# Substitutions in an antibody Fv modelled against human ELFN1

A leucine set in a loop between two threonines, a hydrophobic side chain among polar neighbours, is the most distinctive residue of the site considered here. It belongs to the target, the fibronectin type-III domain of human ELFN1.

Target sequence: QAEARPLIKVKQLTQNSATITVQLPSPFHRMYTLEHFNNSKASTVSRLTKAQEEIRLTNLFTLTNYTYCVVSTSAGLRHNHTCLTICL

The binder was an antibody Fv, made of a heavy variable domain (VH) and a light variable domain (VL).

Starting design: VH: QITLKESGPTLVKPTQTLTLTCTVSGFSLTDYFMNWIRQPPGKALEWLGVIGRDGDKLYNAAFMSRLTITKDNSKNQVVLTMNNMDPVDTATYYCARRWTSNQLLALDYWGQGTLVTVSS VL: DIQMTQSPSSLSASVGDRVTITCKASQHIVYLLAWYQQKPGKAPKLLIYDASNRATGVPDRFSGSGYGTDFTFTISSLQPEDIATYFCQQYHRNPLTFGQGTKLEIK

Backbone model:
């Protein structure tokens, strides 16, 4: 009941890449994915299976906003837990 | 205390080149994106372009053939140059900052603005 | 380009009224929307960022909500000093684009 929300933090930014960390609440009763929102669409970047994951995002352009969200599906319902927006 | 101030001519003739300077204090230009925005009288704000922390630039396609944005980090200045001015370019011109390292990506501080009139 | 459409264009209300302004984006912008207050001859002032977060020093009567394409800005109890033009702005995609503004007047 005191289960925290997933956390997304920036670890490192370069001119064309970013490294983020994702911390998931425990225990793992849900299927978590990291999604990227682009042009009104969301696409899966990675399935998240560990309590803490480090994800490297490549081929990014400067001066461009990139939004990533931790999403889960439970009982057919999609839940958007938290998002992070980065700009190089 | 964070301040941004636009300076330059208030009257330009058609075909002339406009040069505006935004002078900032209270923060470093190496940490923020700097934007130029204008507002024609009675119309919506229009974004002109941005200069990033490392000097990379992105311009609105509608203006990119006439527009140059530069900066001098040591002088705390960002400069807008716009060629071939026309009476339709009459507007109040603003500089504004944008921070990108966290989740505050909005334009959190704006200059007072300077009205530029383009007329014979 | 992402177009921002505000409604209404102008609004007249009494002190103490609840005021609501809407902003629609032509494409999904997640939560990347800000609200600004601009008084004549003055610099725009950031009130709300990321759709729902108040900027530092902004009174509690100002709030925002929304996700995706539909966003709402609310003044819970209108004060005389709130006479201004209010506009939304998306920062999901370049070029940055602004709503046309809503002029708020006191009856």
């Amino acid at each position: 009941q005191a289960e925290a929300r997933p956390l997304i933090k920036v670890k490192q930014l370069t001119q064309n890449s970013a490294t983020i960390t994702v911390q998931l609440p425990s225990p793992f009763h849900r299927m978590y994915t990291l999604e990227h929102f682009n042009n009104s669409k969301a696409s899966t970047v990675s399935r998240l299976t560990k309590a803490q994951e480090e994800i490297r995002l490549t081929n990014l352009f400067t001066l461009t906003n990139y939004t990533y969200c931790v999403v889960s599906t439970s009982a057919g319902l999609r839940h958007n837990h938290t998002c992070l927006t980065i700009c190089l | 205390q964070i301040t941004l101030k636009e300076s330059g001519p208030t009257l330009v003739k058609p075909t002339q080149t406009l040069t505006l300077t935004c002078t900032v204090s209270g923060f470093s230009l190496t940490d923020y994106f700097m934007n130029w925005i204008r507002q024609p009288p009675g119309k919506a704000l229009e974004w002109l372009g941005v200069i990033g922390r490392d000097g990379d630039k992105l311009y609105n396609a509608a203006f990119m053939s006439r527009l140059t944005i530069t900066k001098d980090n040591s002088k705390n200045q960002v400069v807008l140059t716009m060629n071939n001015m026309d009476p339709v370019d009459t507007a109040t011109y603003y500089c504004a900052r944008r921070w990108t390292s966290n989740q505050l990506l909005a334009l959190d501080y704006w200059g007072q603005g300077t009205l530029v009139t383009v007329s014979s | 380009d992402i177009q921002m459409t505000q409604s209404p264009s102008s609004l007249s209300a009494s002190v103490g009224d609840r005021v609501t302004i809407t902003c629609k984006a032509s494409q999904h912008i997640v939560y990347l929307l800000a609200w600004y207050q601009q008084k004549p001859g003055k610099a725009p002032k950031l009130l709300i960022y990321d759709a729902s977060n108040r900027a530092t020093g902004v009174p509690d009567r100002f709030s925002g909500s929304g996700y995706g394409t539909d966003f709402t800005f609310t003044i819970s109890s209108l004060q005389p000093e709130d006479i201004a033009t209010y506009f939304c702005q998306q920062y999901h995609r370049n070029p940055l684009t602004f709503g046309q503004g809503t002029k708020l007047e006191i009856k």

All structures and outcomes below were computed with a structural model, so they are plausible predictions that no measurement has verified. Binder residues are marked VH or VL, and numbering runs sequentially along each chain instead of following an antibody scheme. Each round made substitutions in the current lead, the best design up to that point, and was judged against it. The first lead was the starting design, which the model could not place on the target with confidence.

Round 1. Together, VH D56E, VH R98W and VL Y31W likely disfavored complex formation. They lengthened an acidic side chain in CDR-H2 and put bulky indole rings in place of a CDR-H3 arginine and a CDR-L1 tyrosine. Neither design had a dependable position on the target, so contacts could not explain the result. The starting design remained the lead.

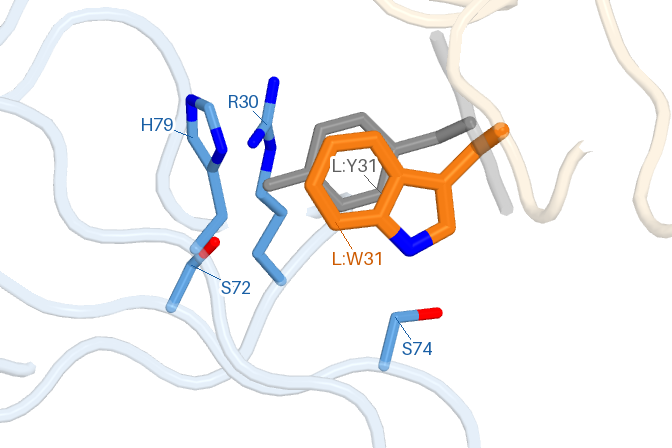
VL Y31W is shown with target R30, S72, S74 and H79, the old binder laid onto the new pose, with the old side chain gray, the new one orange and target residues blue. Here and below, any dashes link polar atoms that lie close in one sampled model; the text counts only contacts that most of the models share.

Round 2. The pair VH L58W and VH L105Q probably made a worse binder. One leucine, in CDR-H2, became a large aromatic residue, and the other, in CDR-H3, became a polar amide. The binding geometry was uncertain before and after, and the effects of the two could not be separated. Both were dropped.

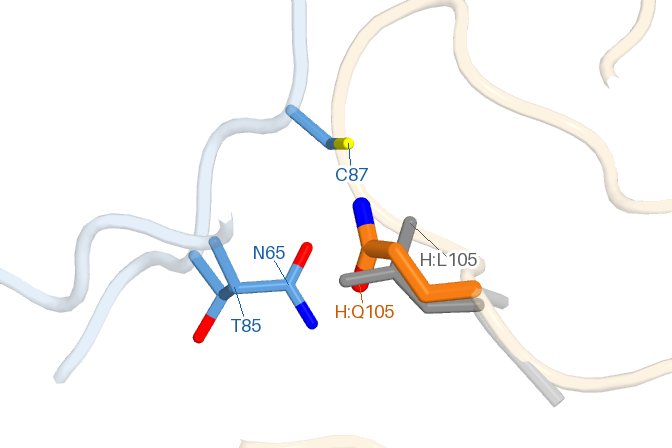
VH L105Q is shown with target N65, T85 and C87.

Round 3. When VH R53A and VL Y31L were made, binding to the target was predicted to be poorer. The first removed a long, positively charged side chain from CDR-H2, and the second exchanged a phenol ring for a smaller aliphatic group. No reliable interface was available to show which mattered, and neither was kept.

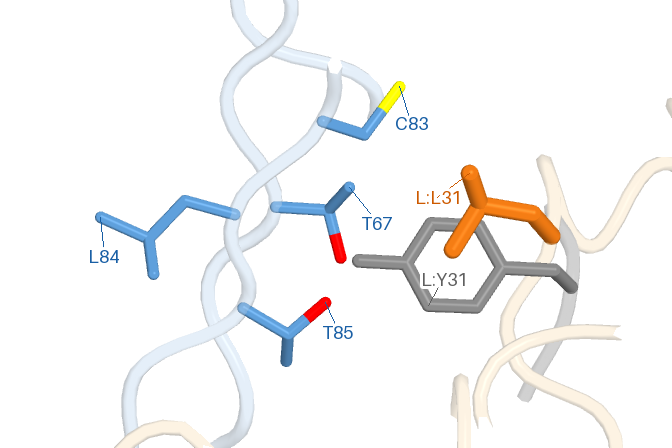
VL Y31L is shown beside target T67, C83, L84 and T85.

Round 4. The binder was altered by VL R93G, and its predicted grip on the target loosened. Glycine removes the charge and hydrogen-bonding groups of arginine and allows the backbone more freedom. Either change in CDR-L3 might have been costly, but the placement of the Fv was too doubtful to say. The arginine stayed.

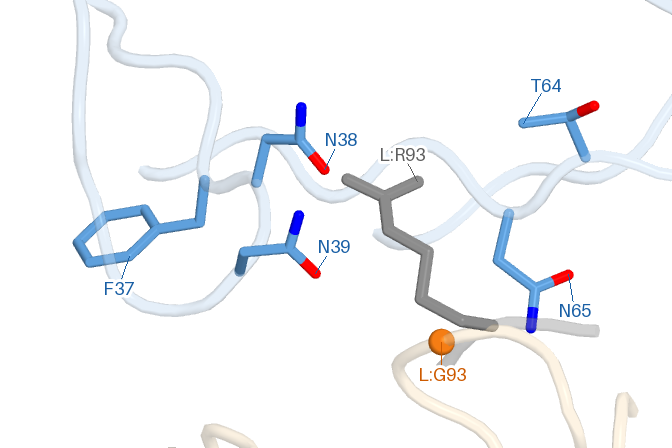
VL R93G is shown with target F37, N38, N39, T64 and N65.

Round 5. The sequence containing VH R98Y was predicted to bind the target more loosely. This time an aromatic replacement for the CDR-H3 arginine was tested alone. The result suggested a preference for the flexible, charged side chain, although there were no trustworthy contacts to support that inference. The lead was unchanged.

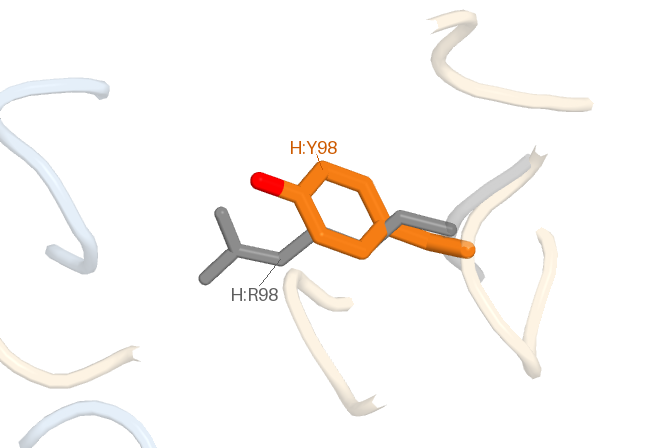
VH R98Y is shown with the old binder laid onto the new pose and no target residue close enough to be drawn.

Round 6. VL H92T likely worked against formation of the complex. It replaced an imidazole ring in CDR-L3 with a shorter, β-branched alcohol. The model settled on no convincing arrangement for either design, which left the cause open, and the histidine was retained.

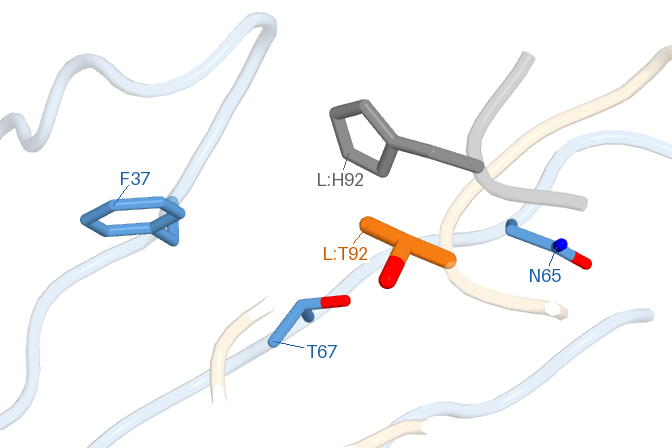
VL H92T is shown with target F37, N65 and T67.

Round 7. VL Y31H probably gave a poorer binder. Histidine is aromatic, but it is smaller and more polar than tyrosine and lacks the hydroxyl. A ring alone thus seemed insufficient at this position, though the interface was still too uncertain to show why. The tyrosine stayed.

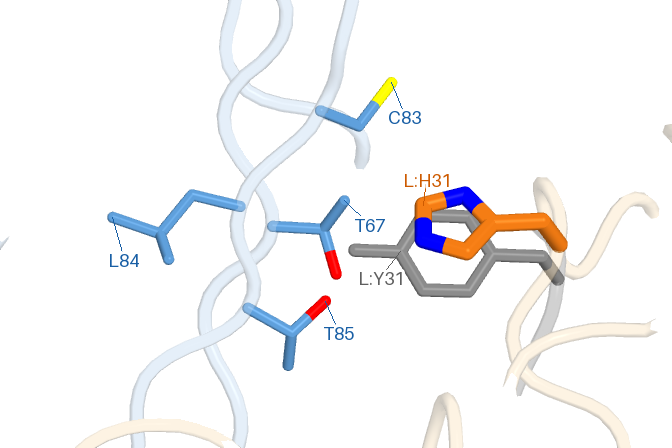
VL Y31H is shown beside target T67, C83, L84 and T85.

Round 8. With VL L32Q in place, binding was expected to be poorer. Glutamine introduced a polar amide where CDR-L1 had carried a hydrophobic side chain. Burying an amide without a partner is costly, but without a credible pose that explanation remained a guess. The substitution was discarded.

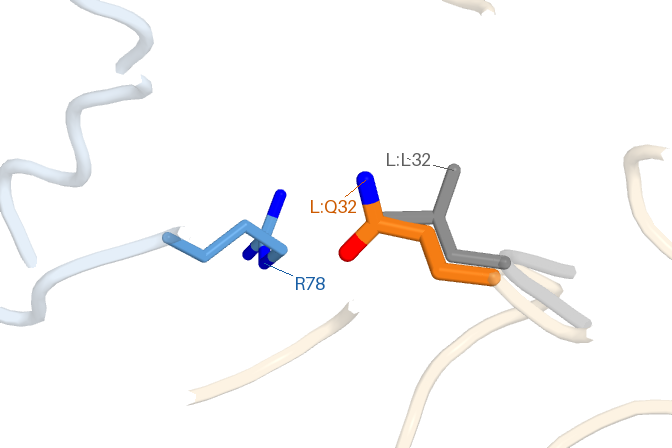
VL L32Q is shown with target R78, the old binder laid onto the new pose.

Round 9. CDR-L1 was altered by VL H28L and VL Y31N, and the modelled hold on the target weakened. Both positions lost a ring, one becoming aliphatic and the other a short amide. Again no contacts could be assigned with confidence, and the starting design remained the current lead.

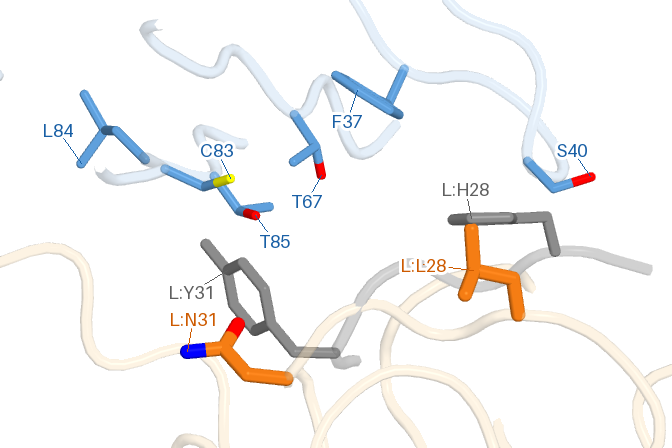
VL Y31N and VL H28L are shown with target F37, S40, T67, C83, L84 and T85.

Round 10. The sequence containing VH L58K, VH W99G and VL H28F was predicted to bind far more tightly. Unlike its parent, it took up a definite position on the target. VH K58 lay against target L63, the loop leucine, a contact that lysine can make through the hydrocarbon part of its side chain. VL F28 rested on target F37, N39 and S40, where a phenyl ring suits the neighbouring aromatic surface. VH G99 made no consistent contact, so any benefit from it was presumably indirect, perhaps through removal of an obstructing indole or a change in the shape of CDR-H3. No single substitution could be given the credit, and all three were carried forward in the new lead.

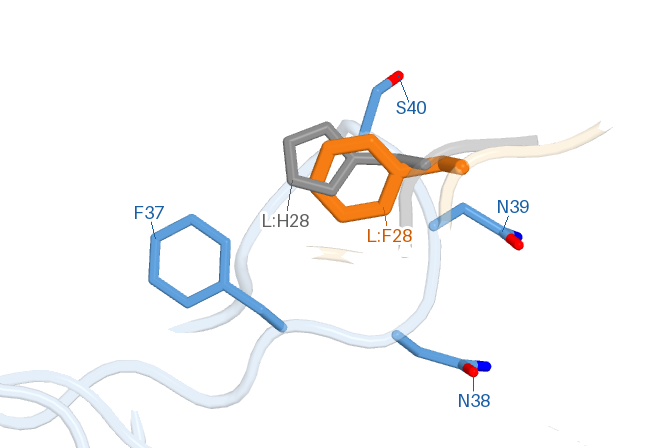
VL H28F is shown with target F37, N38, N39 and S40.

Round 11. VH D54S and VH N102V together likely favored complex formation. VH D54 had formed a hydrogen bond with target Q15, whereas the serine made no lasting contact. At VH 102, asparagine and valine both lay against target V10, but valine offered a nonpolar partner to that nonpolar strand residue. Elsewhere in CDR-H3, VH R98 and VH L105 came against target C87, while VH S101 lost its packing with target I86. The better hydrophobic match may have outweighed the lost hydrogen bond, although the substitutions were not tested separately. Both entered the current lead.

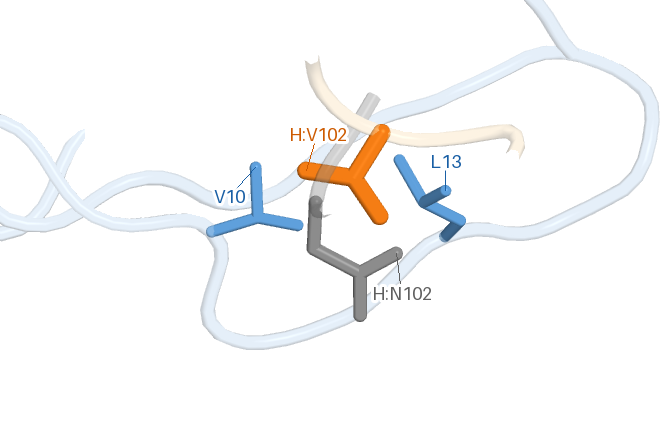
VH N102V is shown with target V10 and L13.

Round 12. The combination of VH R98I, VH S101L and VL L32Q probably made a far worse binder. In the current lead, VH R98 lay against target C87, the backbone of VH S101 was hydrogen-bonded to the backbone of that cysteine, and VL L32 rested on target T85. The variant could no longer be placed reliably. All three positions had engaged the C-terminal stretch of the target, so disturbing them together may have removed an anchor. VL L32Q had also been unfavorable alone in round 8, but its share of this larger loss was unknown. None was kept.

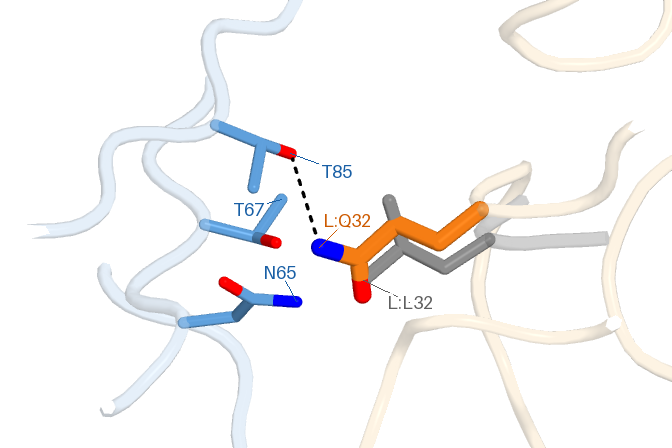
VL L32Q is shown with target N65, T67 and T85.

Round 13. When VL Y31R was made, the predicted binding was poorer. The tyrosine had packed against target T67 and C83 and formed hydrogen bonds with the backbone and side chain of target T85. Arginine only grazed C83, and a new backbone hydrogen bond from VL H92 to target N65 did not make up the difference. Tyrosine probably suited these strands because its rigid ring covered their surface while holding the hydroxyl near T85. That reading also fitted the earlier variants with tryptophan, leucine, histidine and asparagine, none of which offers that combination. The lead was unchanged.

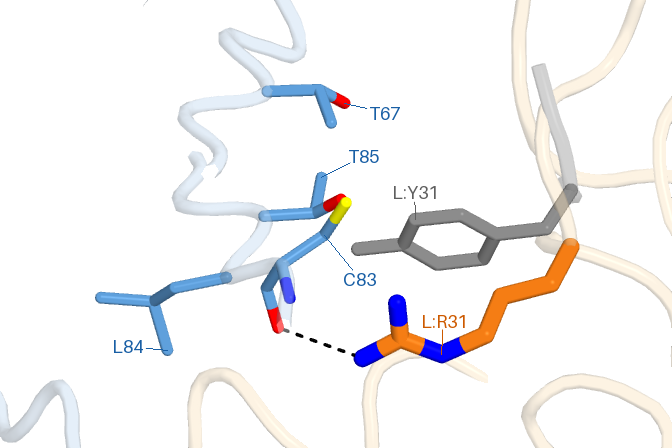
VL Y31R is shown beside target T67, C83, L84 and T85.

Round 14. The binder was altered by VL V30L, and its predicted grip tightened. Valine had touched only target T67, whereas the longer leucine kept that contact and also reached target F37 and N39. VL H92 gained a hydrogen bond to target N39 and a backbone hydrogen bond to target N65. In exchange, VH R98 and VH L105 left target C87, and VL N94 lost a hydrogen bond to the backbone of target L63. The gain belonged to this one substitution, and plausibly came from filling the space between target F37 and T67. The variant became the current lead.

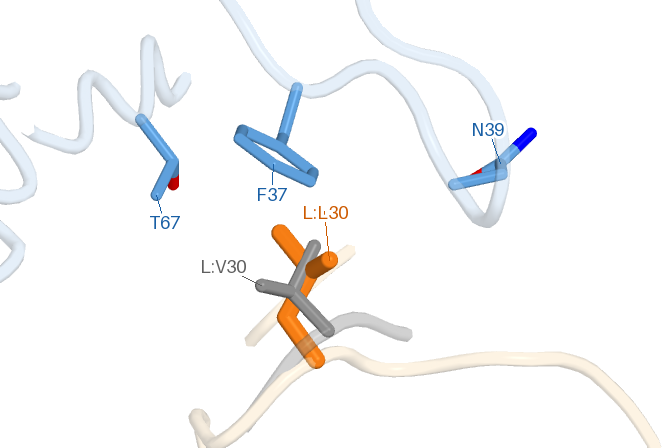
VL V30L is shown with target F37, N39 and T67.

Round 15. The sequence containing VL L30F bound more loosely in the model. Phenylalanine retained the contacts with target F37 and T67 but met target C83 in place of N39. Nearby, VL F28 came away from target N39 and S40, and VH L105 lost its contact with target T85. New hydrogen bonds from VH K58 to target T64 and the backbone of target L63 did not compensate. The ring was probably large enough to displace its neighbours, so that leucine fitted better than either the smaller valine or the larger phenylalanine. VL L30 was retained.

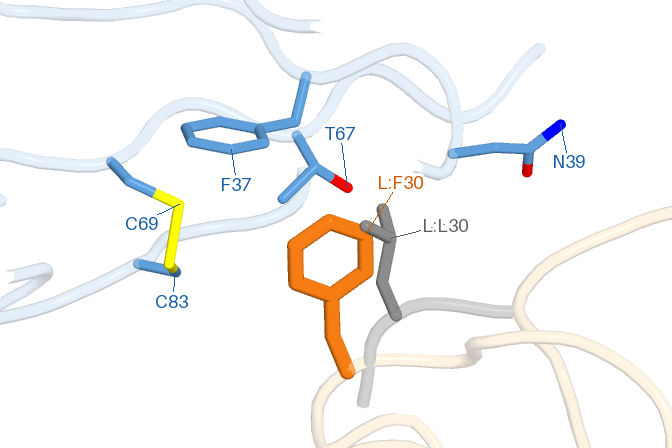
VL L30F is shown with target F37, N39, T67, C69 and C83.

Round 16. VH K58Y and VH S101I together likely disfavored complex formation. The lysine had rested against target L63, which the tyrosine scarcely brushed. VH S101, in contact with target I86 again in the current lead, became an isoleucine that met target L13 instead, and VH R53 gained a contact with target L88. Poorer coverage of L63 or the move away from I86 could have been responsible, but the paired change did not distinguish them. Neither substitution was kept.

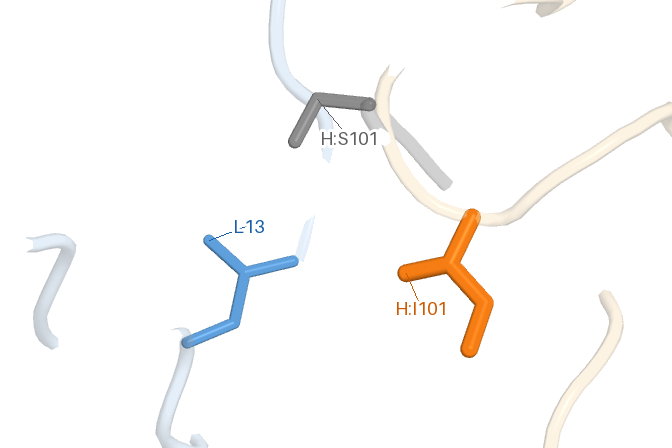
VH S101I is shown with target L13, the old binder laid onto the new pose.

Round 17. The set VH F33L, VH D56N and VL Y31F probably gave a worse binder. VH F33, in CDR-H1, had spanned target L63, C87 and L88, and leucine no longer reached L88. VH N56 preserved the aspartate's hydrogen bond to target T62 but lost its contact with L63. VL F31 still lay on target T67 and C83 but, lacking a hydroxyl, gave up the hydrogen bonds to target T85. Each conservative substitution thus removed part of the interface, and the loss could not be assigned to any one of them. All three were rejected.

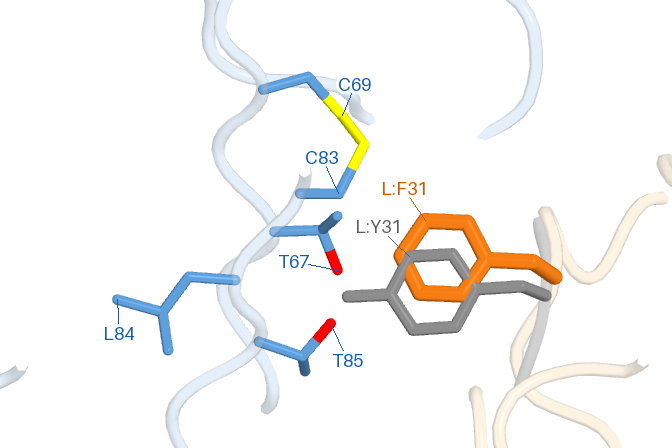
VL Y31F is shown with target T67, C69, C83, L84 and T85.

The best design of the series was the lead from round 14, which carried VH D54S, L58K, W99G and N102V with VL H28F and V30L. It was predicted to bind far better than the starting design, and its interface was modelled with moderate confidence.

Final design: VH: QITLKESGPTLVKPTQTLTLTCTVSGFSLTDYFMNWIRQPPGKALEWLGVIGRSGDKKYNAAFMSRLTITKDNSKNQVVLTMNNMDPVDTATYYCARRGTSVQLLALDYWGQGTLVTVSS VL: DIQMTQSPSSLSASVGDRVTITCKASQFILYLLAWYQQKPGKAPKLLIYDASNRATGVPDRFSGSGYGTDFTFTISSLQPEDIATYFCQQYHRNPLTFGQGTKLEIK

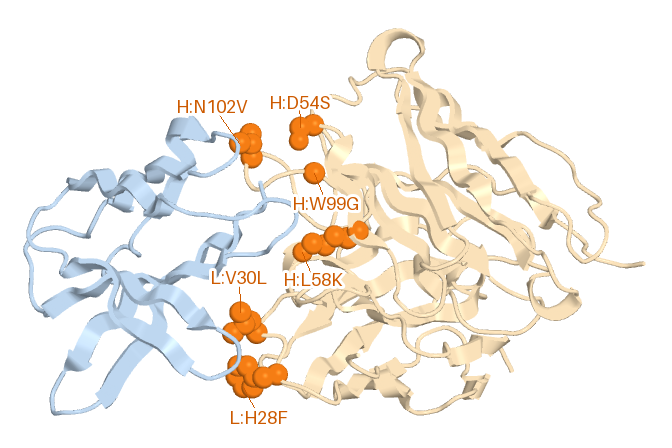
The whole final complex is shown with the target pale blue, the binder pale orange and the side chains that differ from the start as orange spheres.

The predictions favored a binder whose CDR-L1 fitted closely over the target strands bearing F37, T67, C83 and T85. The clearest preferences were for tyrosine at VL 31, with its ring for packing and its hydroxyl for hydrogen bonding, and for the medium-sized hydrophobic side chain of leucine at VL 30 and VL 32. Phenylalanine at VL 28 extended this surface to target N39 and S40, although it was never tested alone. The target's asparagines were met by polar groups, with VL R93 bonding to N38, VL H92 to N39, and VH R98 and the backbone at VL Y91 and H92 to N65.

On the VH side, the favored arrangement surrounded target L63 with VH F33, V50, D56 and K58. The aromatic ring of VH F33 also reached target C87 and L88, and VH D56 bonded to target T62. In CDR-H3, the small VH S101 lay against target I86 and the hydrophobic VH L105 against target T85. Lysine at VH 58, glycine at VH 99, serine at VH 54 and valine at VH 102 were supported only as parts of combined changes, and the last three made no steady target contact in the final model.

The predictions argued against replacing VL Y31, enlarging VL 30 to phenylalanine, putting a polar amide at VL 32, shortening VL H92 or R93, and placing an aromatic ring at VH 98. Less directly, they also disfavored aromatic residues at VH 58 and larger hydrophobic side chains at VH 101.